Changes to a nanobody designed against UPF0102 protein COT17_04970

The target was UPF0102 protein COT17_04970, from unclassified Elusimicrobiota.

Target sequence: MRSIGGEYEEKASKYLEGLGYGIVERNFTIRGGEVDIVAREGGDTVFIEVKARRNASFGGPFEAVTPAKRRRIVKTALFYLKKNGIKIENIRFDVLGITEAGGKTEFELIKDAFYAEGYYV

Starting nanobody, numbered sequentially along the chain: QVQLQESGGGLVQPGGSLRLSCAASGTFSGIVNIGWYRQAPGKERELVASISNRGRTNYAESVEGRFTISRDNVKNTLYLQMNSLKPEDTAMYYCRDLLGNSWGQGTQVTVSS

Structure prediction before any mutation:
């Protein structure tokens, strides 16, 4: 099974940069979690989960970003905040879908896709 | 595994208004991000508006200022108030649980004189 981190992460980064995101870090990993892309946009630190698929209908379903996956992303983001002195009120979570089929690449960005429920104190 | 059912579509003149509803079965309050997509003939589905369980909204530029999304977690219903409708708003409108990836069956909106 091919990793998403190589080919699709670069496509995601270029797409996001075209939208005015400043890419800060890729594949930030801790024990128990990872975030595909860390970026800045609109005064926020943005944690982006990248979903990719091939040979699927454009506009069709991606795999769900499950509660378990959201919890892992949030855990990783909270560690990042502590490491870098970032205030929790200045963060955002985005989901970026990439579909490749028939020589075409399409993107679906869901800005502010979820919140760190149960981790805010 | 929420089931979504849209209603409220119809035929309306340019400049008119419609209110779409999306009834959800199961636990609506557990849906973190829910929204409306539309698909015109020959076009791909596009996001129209979304709303989080905390009330944060996002709108496509083409509908901002004209459409209003809201949710009622007690009635398990998502709404889209569409004002100042234009012929280019003609499409099948779908309700979607954005993170759980569930779709409704759609309701047709047709704007023509």

Every structure and outcome here was a computed prediction, not a laboratory measurement.

Trial 1 made R96Y in the binder's CDR3, and the variant was predicted to perform worse against the target than the starting design. R96 had formed a salt bridge with target E108, which a neutral tyrosine could not reproduce. The variant had no reliable placement, so lost charge and added ring bulk were both possible causes. The starting sequence remained the working design.

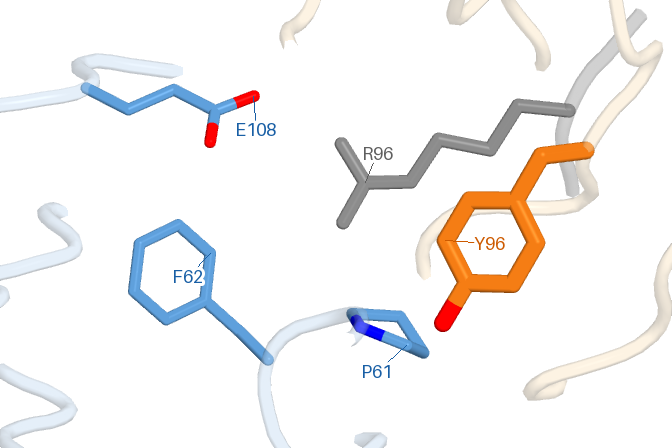
R96Y near target P61, F62 and E108, with the old side chain in gray, the new one in orange and target residues in blue. Throughout, dashed lines are the polar contacts of just the one model drawn; some don't hold up in repeat predictions, and the text doesn't count them.

Trial 2 made L98Y in CDR3, and the modelled complex seemed more loosely bound. L98 had rested against target I110, a pairing of two aliphatic side chains. The tyrosine variant could not be positioned with confidence, and its larger, more polar side chain may have suited that spot poorly.

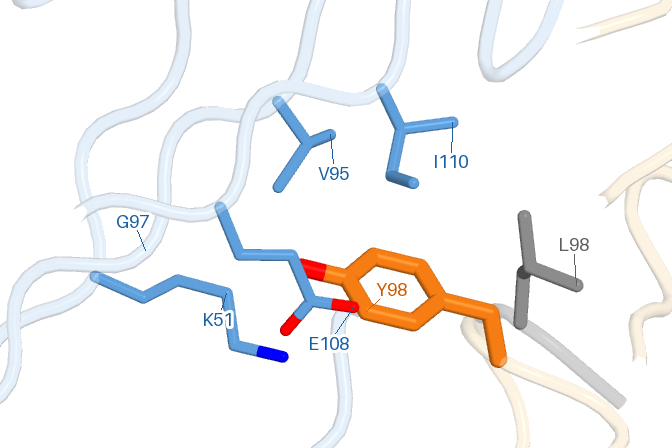
L98Y with target K51, V95, E108 and I110.

With N101I in CDR3, trial 3, predicted binding weakened. N101 had lain against target P61 and hydrogen bonded to the backbone of F62. An isoleucine side chain could not make that bond, a plausible reason for the loss, although the new contacts were uncertain.

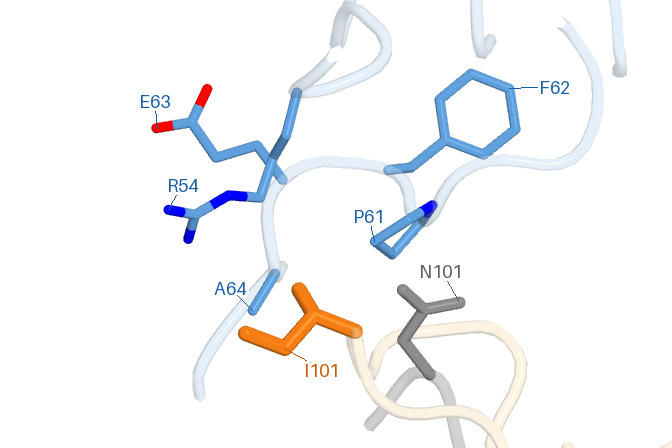
N101I with target P61, F62, E63 and A64.

Trial 4 made R54K in CDR2, and expected affinity was about level with the working design. Like arginine, lysine leaned on target Y115 and formed a salt bridge with E117. One long, positive side chain apparently stood in for the other. The change was not kept.

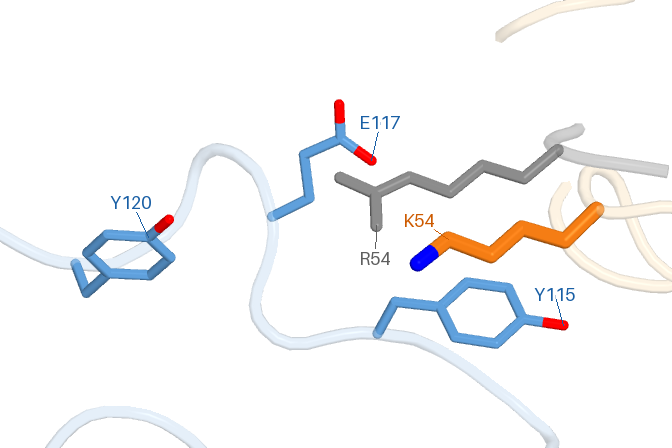
R54K with target Y115, E117 and Y120.

In trial 5, predicted binding by the CDR2 variant R56M resembled that of the working design. R56 had both packed against target D112 and paired with its charge, while methionine kept only the packing. This suggested that the salt bridge added little net benefit here. R56 was retained.

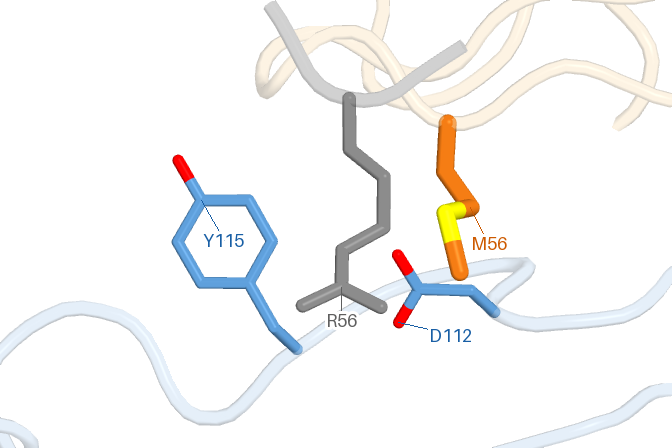
R56M with target D112 and Y115.

Trial 6 made L98G, which was predicted to perform worse than the working design. Glycine removed the side chain that had met target I110, and no dependable binding arrangement emerged. Taken with L98Y, this pointed to a preference for a medium-sized hydrophobic residue at this CDR3 position.

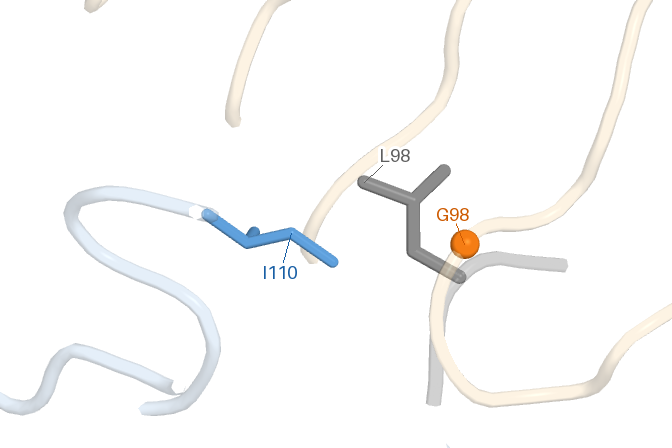
L98G with target I110.

With G100F in CDR3, trial 7, the modelled complex seemed more loosely held. G100 had only grazed target A64, and the variant's placement was uncertain, so the contacts gave no clear explanation. The loop may have needed glycine's backbone freedom or lacked room for a ring.

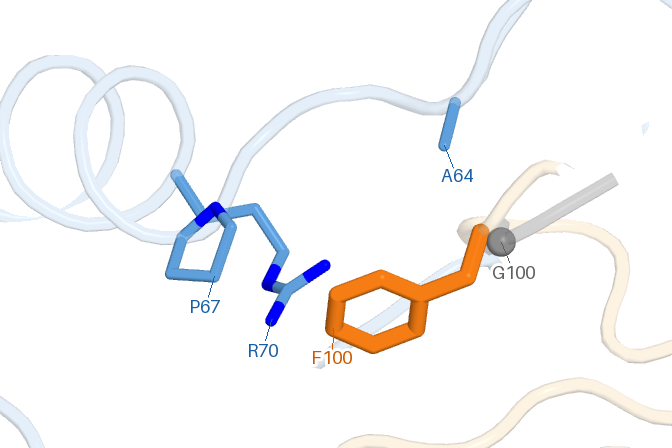
G100F with target A64, P67 and R70.

Trial 8 combined V32A in CDR1 with S52F and R56Y in CDR2, and predicted binding weakened. V32 had touched target F114, S52 had touched Y115, and R56 had formed its salt bridge with D112. The changes shortened a hydrophobic side chain, added two rings and removed a charge. The resulting interface was unresolved, and no single change could be blamed.

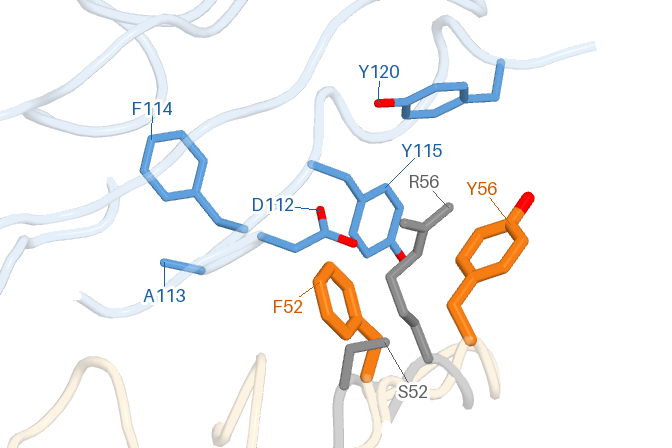
S52F and R56Y with target D112, F114, Y115 and Y120.

Trial 9 combined S52Y and N58R in CDR2 with L99Y in CDR3, and expected affinity fell below that of the working design. S52 had met target Y115, while N58 had only brushed K111 and D112. L99 had nestled among target V65, R70, A113 and F114, with a main-chain hydrogen bond to V65. All three replacements were larger, so crowding was plausible, but the variant had no reliable placement and the effects could not be separated.

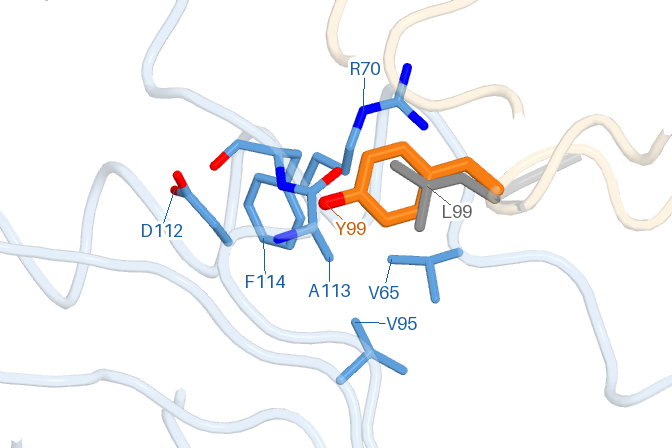
L99Y, with the variant overlaid on the earlier design's pose, near target V65, R70, A113 and F114.

In trial 10, computed binding by the CDR1 variant G30S was much like that of the working design. Neither glycine nor serine made a consistent target contact, which probably explained the indifference. The change was not carried forward.

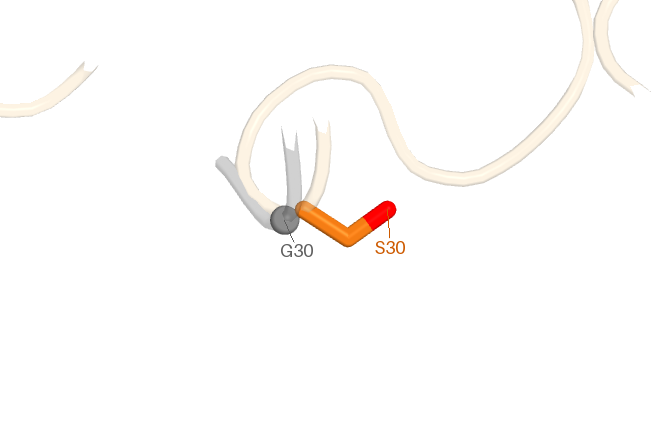
G30S, with no target residue near enough to draw.

Trial 11 made N33F in CDR1, and the variant was predicted to fare worse against the target. N33 had hydrogen bonded to the backbone of target D112 and A113 and packed against A113. Exposed backbone generally favors a polar partner, and phenylalanine offered bulk without a hydrogen-bonding group. That was a likely cause, though the variant's contacts could not be established.

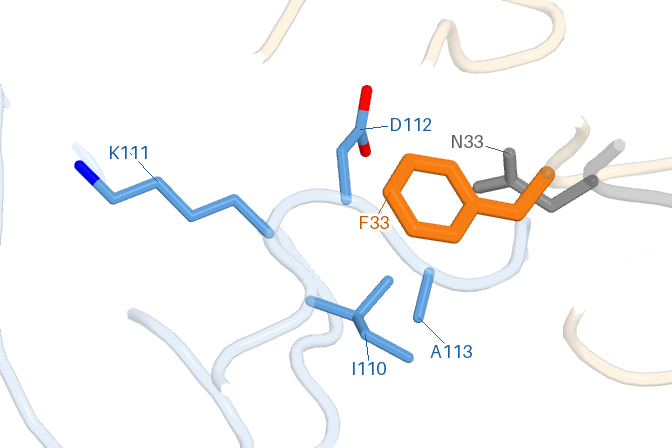
N33F with target I110, K111, D112 and A113.

With R54I in CDR2, trial 12, the modelled complex seemed more tightly bound. Isoleucine kept the contact with target Y115 but gave up the salt bridge to E117, and binder R56 stopped packing against target D112. Since lysine had kept the bridge without any gain, a compact hydrophobic partner for the Y115 ring appeared more useful than a positive charge. R54I entered the working design.

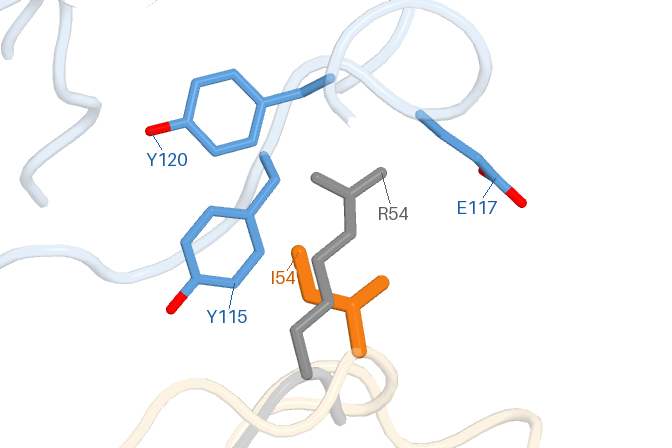
R54I with target Y115, E117 and Y120.

Trial 13 made L99T in CDR3, and predicted binding weakened sharply. In the new working design, L99 had contacted target R70, A113 and F114 and kept its main-chain bond to V65. The variant found no convincing position, and threonine was probably too short and polar to fill this largely nonpolar site.

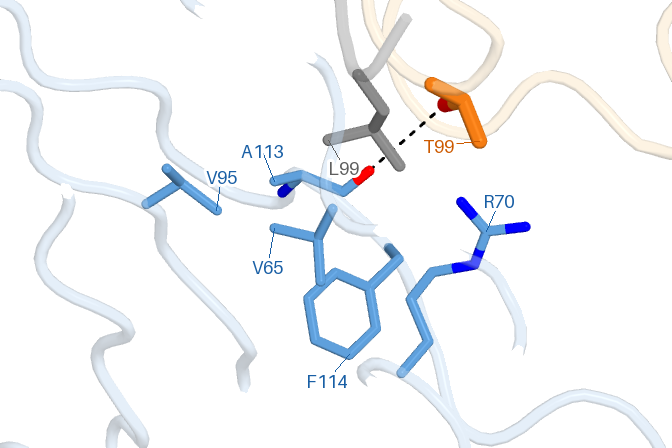
L99T with target V65, R70, V95, A113 and F114.

After L99I, trial 14, the binder showed a loss in predicted affinity relative to the working design. Isoleucine preserved the main-chain bond to target V65 and packed against V65, R70 and A113, but no longer reached F114. Around target Y115, binder V32 and N53 gained contacts while S52 and R56 lost theirs. Because leucine and isoleucine are isomers, the result suggested that shape mattered here as well as hydrophobicity.

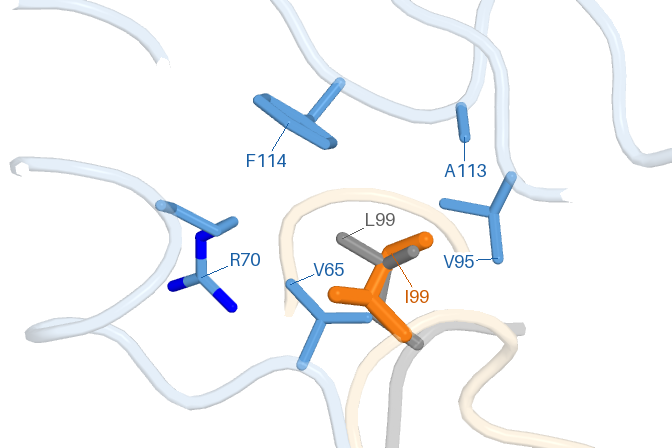
L99I with target V65, R70, V95, A113 and F114.

In trial 15, computed binding by the L99W variant trailed far behind that of the working design. Its interface could not be defined, but tryptophan was probably too large for the space leucine had occupied beside target R70, A113 and F114. L99 stayed.

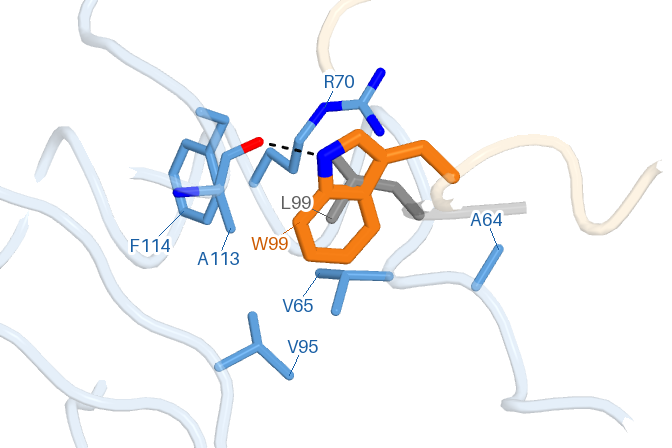
L99W with target A64, V65, R70, V95, A113 and F114.

Trial 16 made R96Y again, now alongside I54, and the variant was predicted to perform far worse than the working design. R96 had still been paired with target E108, and the tyrosine variant again lacked a trustworthy placement. The repeat supported the inference that this position suited a flexible, positive side chain better than an aromatic one.

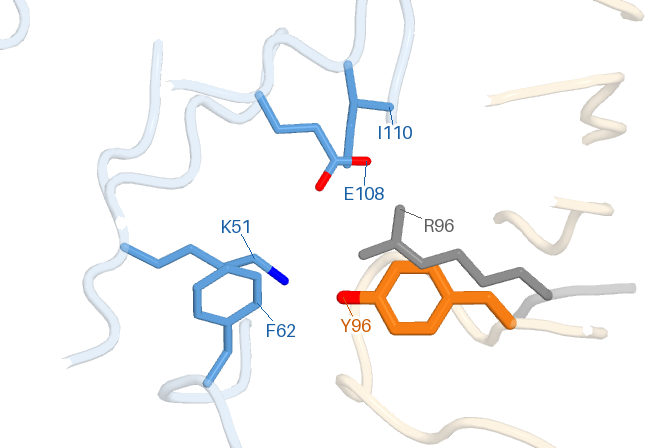
R96Y with target K51, F62, E108 and I110.

With N101E in CDR3, trial 17, the modelled complex seemed more tightly held. N101 had touched target P61 and F62 and hydrogen bonded to the F62 backbone. Glutamate kept only the F62 packing but added a salt bridge with target K51, while binder N53 gained a hydrogen bond to target E117. Unlike isoleucine, it replaced the lost polar interaction with another, which may have explained the difference. N101E joined R54I in the working design.

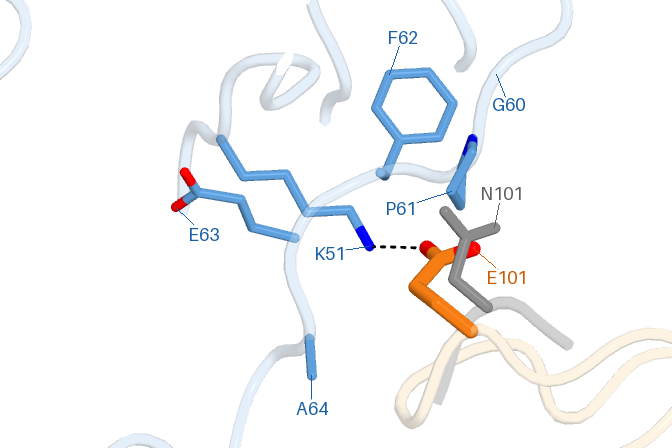
N101E with target K51, P61, F62 and E63.

Trial 18 combined V32P and N33S in CDR1 with N53G in CDR2, and predicted binding improved. P32 kept valine's contact with target F114 and also reached R70. S33 retained the hydrogen bond to the target D112 backbone and packed against A113 instead of bonding to it. G53 gave up the bond to target E117 and only skimmed Y115.

The binder also shifted on the target. I54 gained a contact with target Y120, and R56 formed a salt bridge with target D44 while nearing the positive R92. The contact of S52 with target Y115, the salt bridge of R96 with E108 and the main-chain bond of L99 with V65 all disappeared. The gain may have come from the new overall fit and could not be assigned to one change. All three were kept.

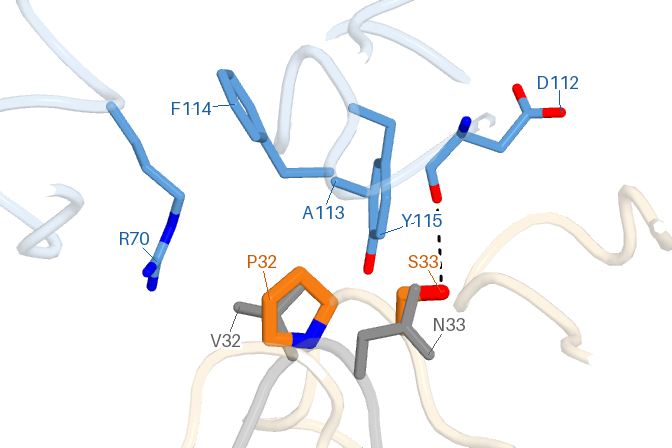
V32P and N33S with target R70, D112, A113, F114 and Y115.

After S33D in CDR1, trial 19, the binder showed a large loss in expected affinity. S33 had bonded to the backbone of target D112 and touched A113. Aspartate could not donate a side-chain hydrogen bond and would have brought negative charge close to D112. Either could have contributed, though the variant's position was too uncertain to tell. S33 was retained.

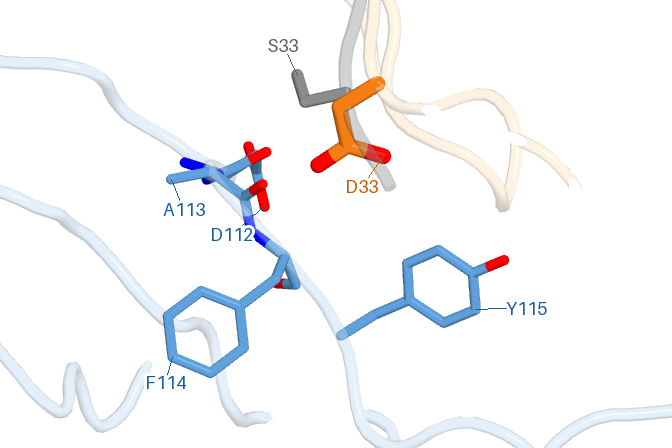
S33D, with the variant overlaid on the earlier design's pose, near target D112, A113, F114 and Y115.

The best design overall came from trial 18 and carried V32P, N33S, N53G, R54I and N101E. It was predicted to bind far better than the starting nanobody, with moderate confidence in its modelled interface.

Final sequence: QVQLQESGGGLVQPGGSLRLSCAASGTFSGIPSIGWYRQAPGKERELVASISGIGRTNYAESVEGRFTISRDNVKNTLYLQMNSLKPEDTAMYYCRDLLGESWGQGTQVTVSS

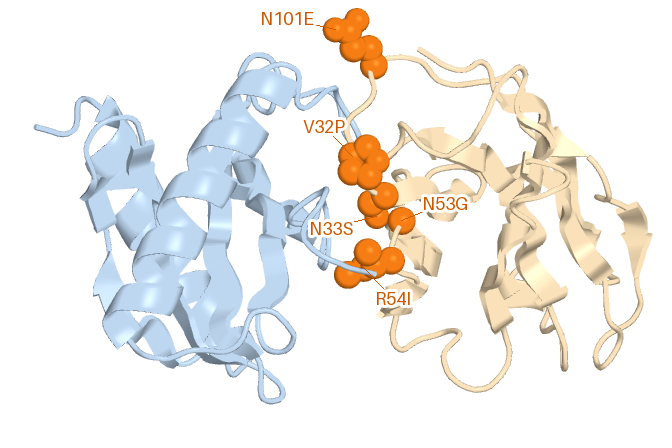
The whole final complex, with the target in pale blue, the binder in pale orange and side chains that differ from the start as orange spheres.

The predictions favored an interface built around two CDR3 leucines, L98 against target I110 and L99 among target F62, R70, V95, A113 and F114. Nonpolar contacts extended to I54 against target Y115 and Y120, and to P32 against R70 and F114, although P32, S33 and G53 were supported only as a set. Binder position 33 appeared to need a small, neutral hydrogen-bond donor for the target backbone at D112.

Arginine was preferred to tyrosine at binder position 96, and glutamate to asparagine or isoleucine at 101, but their salt bridges did not survive into the final model. There R96 bonded to the backbone of target G59, framework Y37 bonded to target E108, and E101 lay against the like-charged target E63, so particular charge pairs seemed less dependable than the packing. The predictions disfavored aromatic rings at binder positions 33, 96, 98, 99 and 100, aspartate at 33, glycine at 98, and a shorter or differently branched side chain in place of L99.